Designing an Antibody Fv Against a DUF7660 Protein

The target is a bacterial DUF7660 domain-containing protein: MGDRLFEVLEAVQDEASFVGFAELLAADRRSADSLAITLDGFQGEWANQSIADFLEAASAWATSSSFGELPGPKPSNPWQAFALFLWAGRIYE

The starting heavy (HC) and light (LC) chain variable domains, each numbered sequentially: VH: QVQLVQSGAEVKKPGASVKVSCKAFGYDINIGYMHWVRQAPGQGLEWVGWIKPRKGETNYAQKFQGRVTMTRDTSISTAYMELSRLRSDDTAVYYCARTRASVTGLDIWGQGTMVTVSS VL: DIQMTQSPSSVSASVGDRVTIACRASESVEIYVNWYQQRPGKAPQLLIYAASNLHSGVPSRFSGSGSGTDFTLTINSLQPEDFATYYCQQLLKAPATFGGGTKLEIK

Modelled complex:
Amino acid sequence: MGDRLFEVLEAVQDEASFVGFAELLAADRRSADSLAITLDGFQGEWANQSIADFLEAASAWATSSSFGELPGPKPSNPWQAFALFLWAGRIYE
Amino acid sequence: QVQLVQSGAEVKKPGASVKVSCKAFGYDINIGYMHWVRQAPGQGLEWVGWIKPRKGETNYAQKFQGRVTMTRDTSISTAYMELSRLRSDDTAVYYCARTRASVTGLDIWGQGTMVTVSS
Amino acid sequence: DIQMTQSPSSVSASVGDRVTIACRASESVEIYVNWYQQRPGKAPQLLIYAASNLHSGVPSRFSGSGSGTDFTLTINSLQPEDFATYYCQQLLKAPATFGGGTKLEIK
Repeated sequence: MGDRLFEVLEAVQDEASFVGFAELLAADRRSADSLAITLDGFQGEWANQSIADFLEAASAWATSSSFGELPGPKPSNPWQAFALFLWAGRIYE
Repeated sequence: QVQLVQSGAEVKKPGASVKVSCKAFGYDINIGYMHWVRQAPGQGLEWVGWIKPRKGETNYAQKFQGRVTMTRDTSISTAYMELSRLRSDDTAVYYCARTRASVTGLDIWGQGTMVTVSS
Repeated sequence: DIQMTQSPSSVSASVGDRVTIACRASESVEIYVNWYQQRPGKAPQLLIYAASNLHSGVPSRFSGSGSGTDFTLTINSLQPEDFATYYCQQLLKAPATFGGGTKLEIK
């Protein structure tokens, strides 16, 4: 599921495709709700479970990666950059 | 390239302690968890515990509680496992291995450290 | 502790054969089963994570399936390099128990 979701992220170019990605990410989050949290604190492929942890992780990723320049390239499209920020909330530890 | 490199083989007497190191290359050791797994000669894999290097939290299998201590020095990207009051049945190869959220399995393993406990 | 019962304990097969290895958990582990390959004298390597996801770089002849308590690793066209021991592992609850292993011998 994550690979397909990332492919959709890579295709984000405008408001409509960004909202489409956000809806798929929300559905992916809901699917994870049916799973237990592992001994490593993961739930499915989600590293972050609370809204606070999600936002903190996205912010930490943005700071530590210079908003995706490392390893780069940083998206020139602001909608795709926004999608990457949300993605970081899912996977960044 | 991501890899975990462990300290060399050790020979110990019963009652001694051993400290195995595991140095991370190519990734930030503060991300994810470092697990320790052992394998006695000719036997299967046995989970010893984990450390979360960023916070220093640990989780040990009950079998090793009181004899194992896992630590890290994030400034040199290194995790450690110390096992005390060694007995002959602690003879095994000790592996470090990491997990991360996007891969919920032990995706990178160290080469293993043989610890031999003999009288 | 969650017991992981792996079968068979050993199997002999020919190049090109399909091999299936089973793993049963003593209680539900949902999807949280990993499969590892260990060649003689080497560290284990991850093949499959979360029951069915193929780890990067692993040949597509390997596949995993199952959820809850019953899990399967399948090798669809056995190659000479597949001579190894295979382990399942649950990662839901501490201790993160492994199955007893399946030794695959190529004839």

All structures and binding effects here come from computation, not experiment.

What happens when the first trial combines HC p.Tyr33Arg, p.Thr99Trp and p.Ala101Ile with LC p.Lys93Phe? HC Tyr33 and Thr99 hydrogen-bond to target Asp40, HC Ala101 rests against target Phe42 and Ala47, and LC Lys93 grazes target Leu39.

Prediction: Binding weakens greatly, with no reliable bound structure. Added bulk may crowd the target's loop, though no single mutation can be blamed. The starting sequence remains the working design.

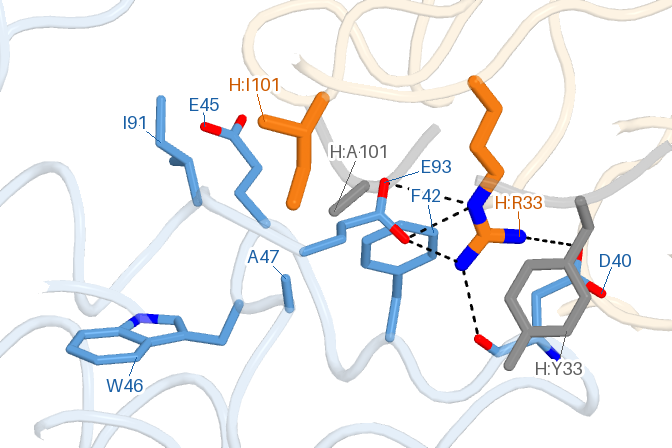
HC p.Ala101Ile and p.Tyr33Arg near target Asp40, Phe42 and Glu93, with old side chains gray, new ones orange and target residues blue. Dashes in these pictures mark polar contacts in a single prediction; the description keeps to bonds found in a majority of the models.

What about HC p.Arg100Thr with LC p.Glu30Asp? The arginine brushes target Phe42 and Glu93, while the glutamate touches target Leu35 and hydrogen-bonds to the Ala36 backbone.

Prediction: Binding is essentially unchanged, and neither mutation is kept. The shorter aspartate makes the same contacts, and HC Thr100 stays peripheral.

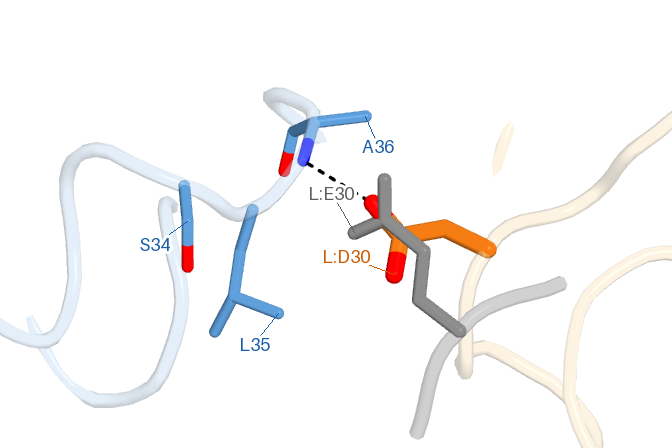
LC p.Glu30Asp beside target Leu35 and Ala36.

HC Ile31 only skims target Glu93, whereas HC Ala101 bonds to it through the binder's backbone. How do HC p.Ile31Tyr and p.Ala101Pro fare together?

Prediction: The pair destabilizes the complex and is dropped. The modelled structure is too uncertain to apportion blame.

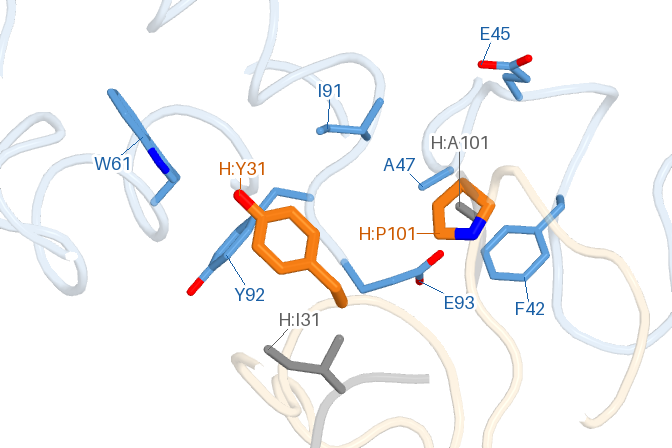
HC p.Ala101Pro and p.Ile31Tyr with target Phe42, Trp61 and Glu93.

And HC p.Ala101Pro alone, replacing that alanine beside target Phe42, Ala47 and Glu93?

Prediction: Binding weakens, so alanine stays. No dependable structure emerges, but proline lacks an amide hydrogen and restricts the backbone, either of which could disturb the bond to target Glu93.

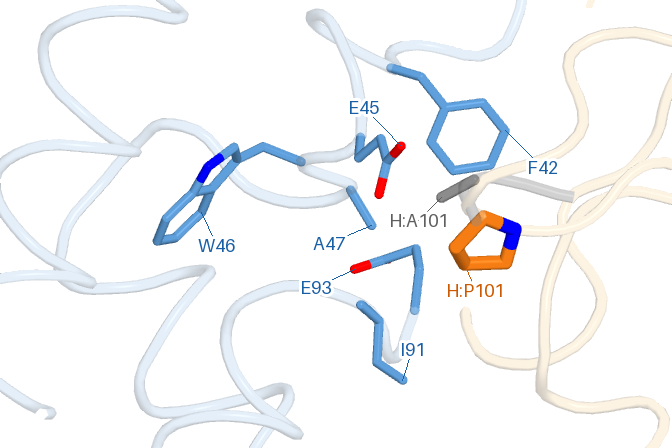
HC p.Ala101Pro near target Phe42, Ala47 and Glu93.

What follows from HC p.Arg100Asn with LC p.Tyr32His, p.Leu91Tyr and p.Leu92Val? LC Tyr32 hydrogen-bonds to the target backbone at Ala36 and Gly44, LC Leu92 pairs backbones with target Leu39, and the other two make marginal contact.

Prediction: The complex is destabilized, its arrangement unclear, and the set is discarded. Histidine may be too short to replace the tyrosine's bonds.

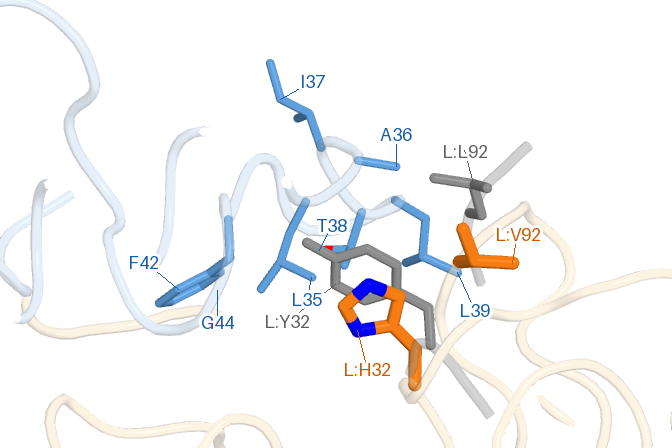
LC p.Tyr32His and p.Leu92Val near target Ala36, Leu39 and Gly44.

What if HC p.Thr99Ser and LC p.Glu30Gly trim the side chains that bond to target Asp40 and Ala36, respectively?

Prediction: Binding weakens sharply, and the working design stands. Serine keeps a hydroxyl, so the lost methyl group or the glycine may matter, but there is no trustworthy structure to consult.

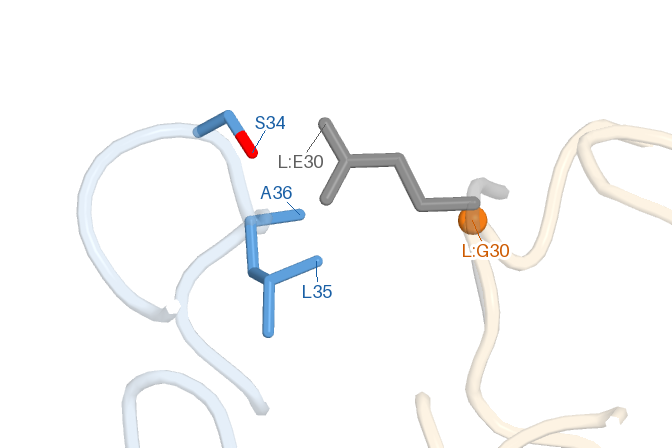
LC p.Glu30Gly beside target Leu35 and Ala36.

How does the complex respond to HC p.Tyr33Phe with LC p.Tyr32Phe, p.Leu92Val and p.Ala94Gly? Both tyrosines hydrogen-bond to the target backbone, and the leucine and alanine lie by target Leu39.

Prediction: It is strongly destabilized, with no clear binding geometry, and nothing is kept. Losing both hydroxyls is one plausible cause.

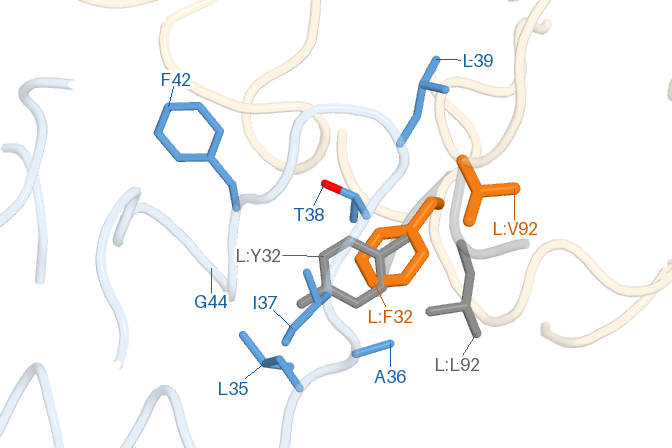
LC p.Tyr32Phe and p.Leu92Val near target Ala36, Thr38 and Leu39.

HC Tyr33 lies against target Asp40 and Phe42, bonding to the former's backbone. What does HC p.Tyr33Arg do by itself?

Prediction: It greatly strengthens binding and enters the working design. Arginine preserves those contacts and adds a salt bridge to target Glu93, suggesting that positive charge suits this acidic patch. Elsewhere, HC Asn30 and Arg54 reach target Tyr92 and Ala60, while HC Trp50 and LC Glu30 each lose a hydrogen bond. The first trial's loss therefore seems to have depended on the accompanying mutations.

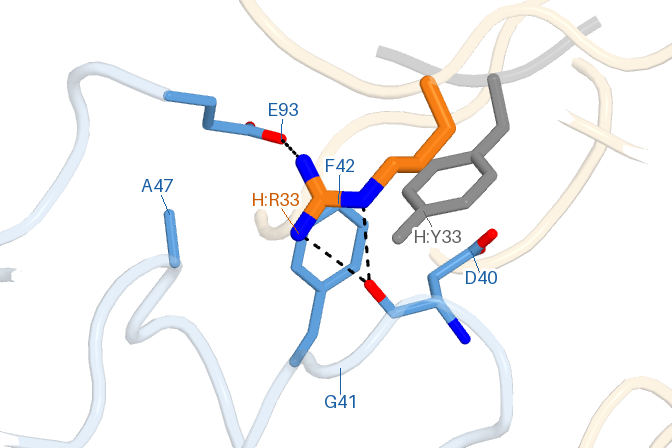
HC p.Tyr33Arg with target Asp40, Phe42 and Glu93.

HC Thr99 touches target Asp40 and hydrogen-bonds to it. What is the effect of HC p.Thr99Tyr?

Prediction: Binding is much weaker, so threonine stays. Tyrosine presses against target Asp40 and Phe42 but loses the hydrogen bond, probably because its large ring displaces the hydroxyl.

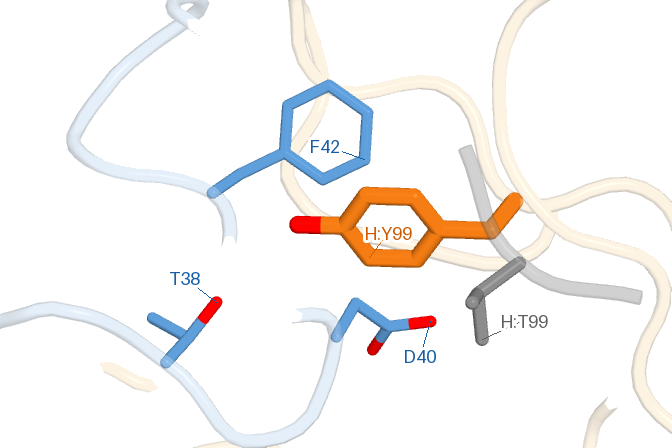
HC p.Thr99Tyr near target Thr38, Asp40 and Phe42.

What about HC p.Asn59Asp with LC p.Tyr32Val, p.Leu91Phe and p.Ala96Val? The tyrosine now rests on target Thr38 and the leucine on target Leu39, which the other two just reach.

Prediction: The set severely destabilizes the complex and is dropped. Without a credible structure, disrupted packing along this target loop is only a guess.

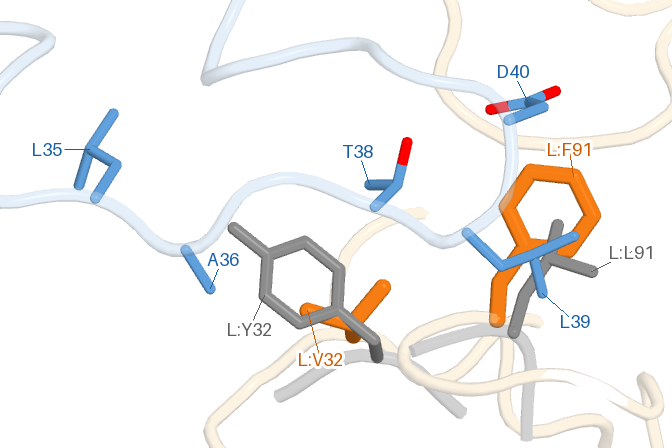
LC p.Leu91Phe and p.Tyr32Val beside target Thr38 and Leu39.

Where do HC p.Asp28Phe, p.Ile31His, p.Lys52Tyr and p.Lys55His lead? The aspartate and isoleucine adjoin target Tyr92, HC Lys52 grazes target Asp40, and HC Lys55 forms salt bridges with target Asp53 and Glu56.

Prediction: Binding weakens, and the working design is unchanged. HC His31 bonds to target Tyr92 and HC Tyr52 to the target Glu93 backbone, but HC Phe28 and His55 find no lasting partner. The lost salt bridges, along with contacts lost by HC Asn30 and Arg54, probably outweigh the gains.

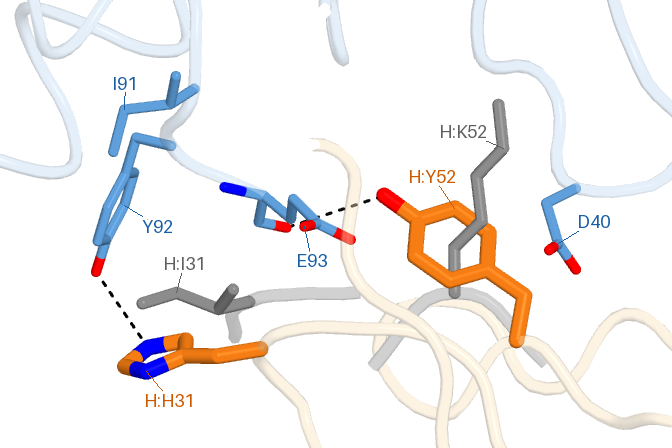
HC p.Ile31His and p.Lys52Tyr near target Tyr92 and Glu93.

HC Ile31 leans on target Tyr92, while HC Trp50 covers target Leu39 and Asp40 and bonds to the Leu39 backbone. What comes of HC p.Ile31Tyr with p.Trp50Phe?

Prediction: The complex is stabilized, and both are carried forward. HC Tyr31 hydrogen-bonds to target Trp61 and nestles against Ile91 and Tyr92. HC Phe50 keeps the packing without the bond, and HC Arg33 loses its salt bridge. Tyrosine's reach may explain the gain, though it is never tested alone.

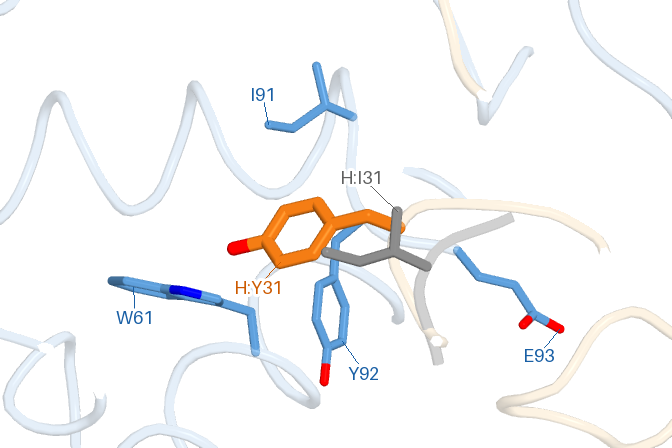
HC p.Ile31Tyr with target Trp61, Ile91 and Tyr92.

How do HC p.Arg33His, p.His35Asn, p.Phe50Trp and p.Thr104Gln fare? The first three residues all contact target Asp40, the arginine and histidine through hydrogen bonds, while the threonine brushes target Thr38.

Prediction: Binding strengthens, and all four join the working design. HC His33 hydrogen-bonds to target Asp40 and Glu93, HC Trp50 to target Asp40 and the Leu39 backbone, and HC Gln104 to the target Glu45-adjacent backbone at Gly44. HC Lys52 gains a salt bridge to target Glu93. This wider polar network apparently more than offsets the hydrogen bond that HC Asn35 gives up.

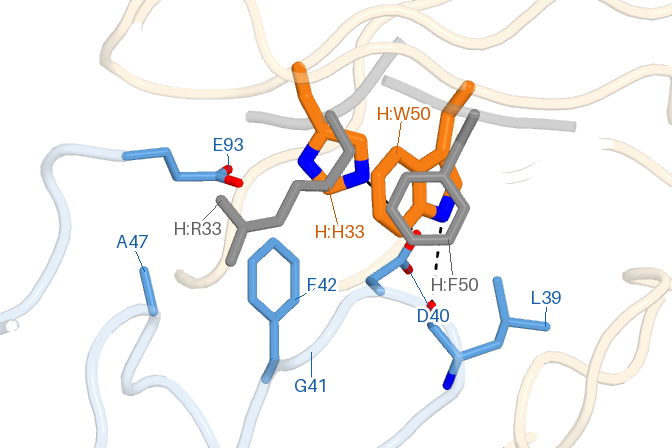
HC p.Arg33His and p.Phe50Trp near target Leu39, Asp40 and Glu93.

HC Thr99 now simply rests against target Phe42. What happens when HC p.Thr99Val exchanges its hydroxyl for a methyl?

Prediction: The complex is destabilized, and threonine is retained. Valine touches target Asp40 and Phe42, but HC His33 shifts its bond from the Asp40 side chain to the backbone, and HC Trp50 and Lys52 each lose a bond. A nonpolar group beside the aspartate may unsettle the network.

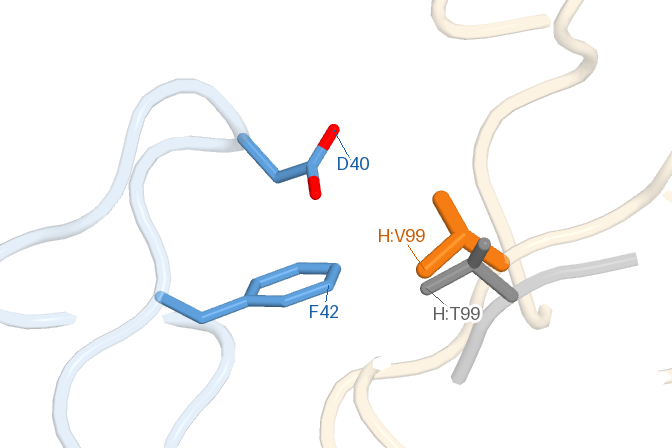
HC p.Thr99Val beside target Asp40 and Phe42.

What of HC p.Asp28Leu, p.His33Tyr, p.Arg54Ser and p.Arg100Leu? The first three residues hydrogen-bond among target Tyr92, Asp40 and Glu93, while HC Arg100 sits at the fringe.

Prediction: Binding weakens greatly, and the set is rejected. Losing several polar contacts is a reasonable explanation, although the structure is too doubtful to confirm it.

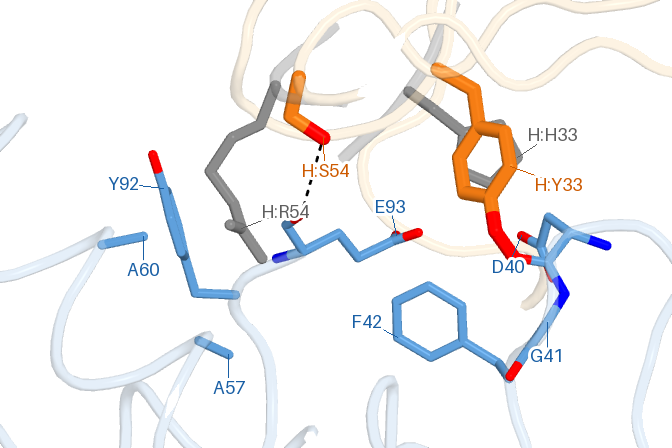
HC p.His33Tyr and p.Arg54Ser near target Asp40, Ala60 and Glu93.

The best design, predicted to bind far more strongly than the start, carries HC p.Ile31Tyr, p.Tyr33His, p.His35Asn and p.Thr104Gln: VH: QVQLVQSGAEVKKPGASVKVSCKAFGYDINYGHMNWVRQAPGQGLEWVGWIKPRKGETNYAQKFQGRVTMTRDTSISTAYMELSRLRSDDTAVYYCARTRASVQGLDIWGQGTMVTVSS VL: DIQMTQSPSSVSASVGDRVTIACRASESVEIYVNWYQQRPGKAPQLLIYAASNLHSGVPSRFSGSGSGTDFTLTINSLQPEDFATYYCQQLLKAPATFGGGTKLEIK

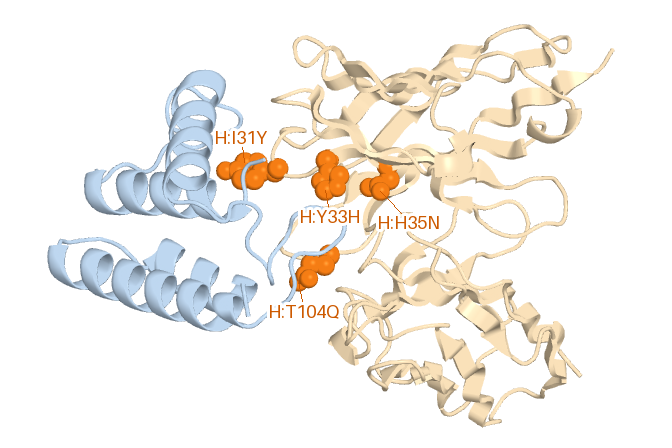
The final complex, with the target pale blue, the binder pale orange and changed side chains as orange spheres.

What, then, does this target want? The predictions favor hydrogen-bond donors and positive charge around target Asp40 and Glu93: histidine or arginine at HC 33, supported by HC Trp50, Lys52 and Arg54. They favor HC Tyr31 against target Trp61, Ile91 and Tyr92, with polar HC Asp28 and Asn30 nearby, HC Lys55 facing target Asp53 and Glu56, and HC Gln104 reaching target Gly44. LC Tyr32, Leu91 and Leu92 hold the target loop at Thr38 and Leu39.

The predictions argue against tyrosine or valine in place of HC Thr99 and against proline at HC 101. Replacing LC Tyr32 also looks risky, though that evidence comes only from combined mutations.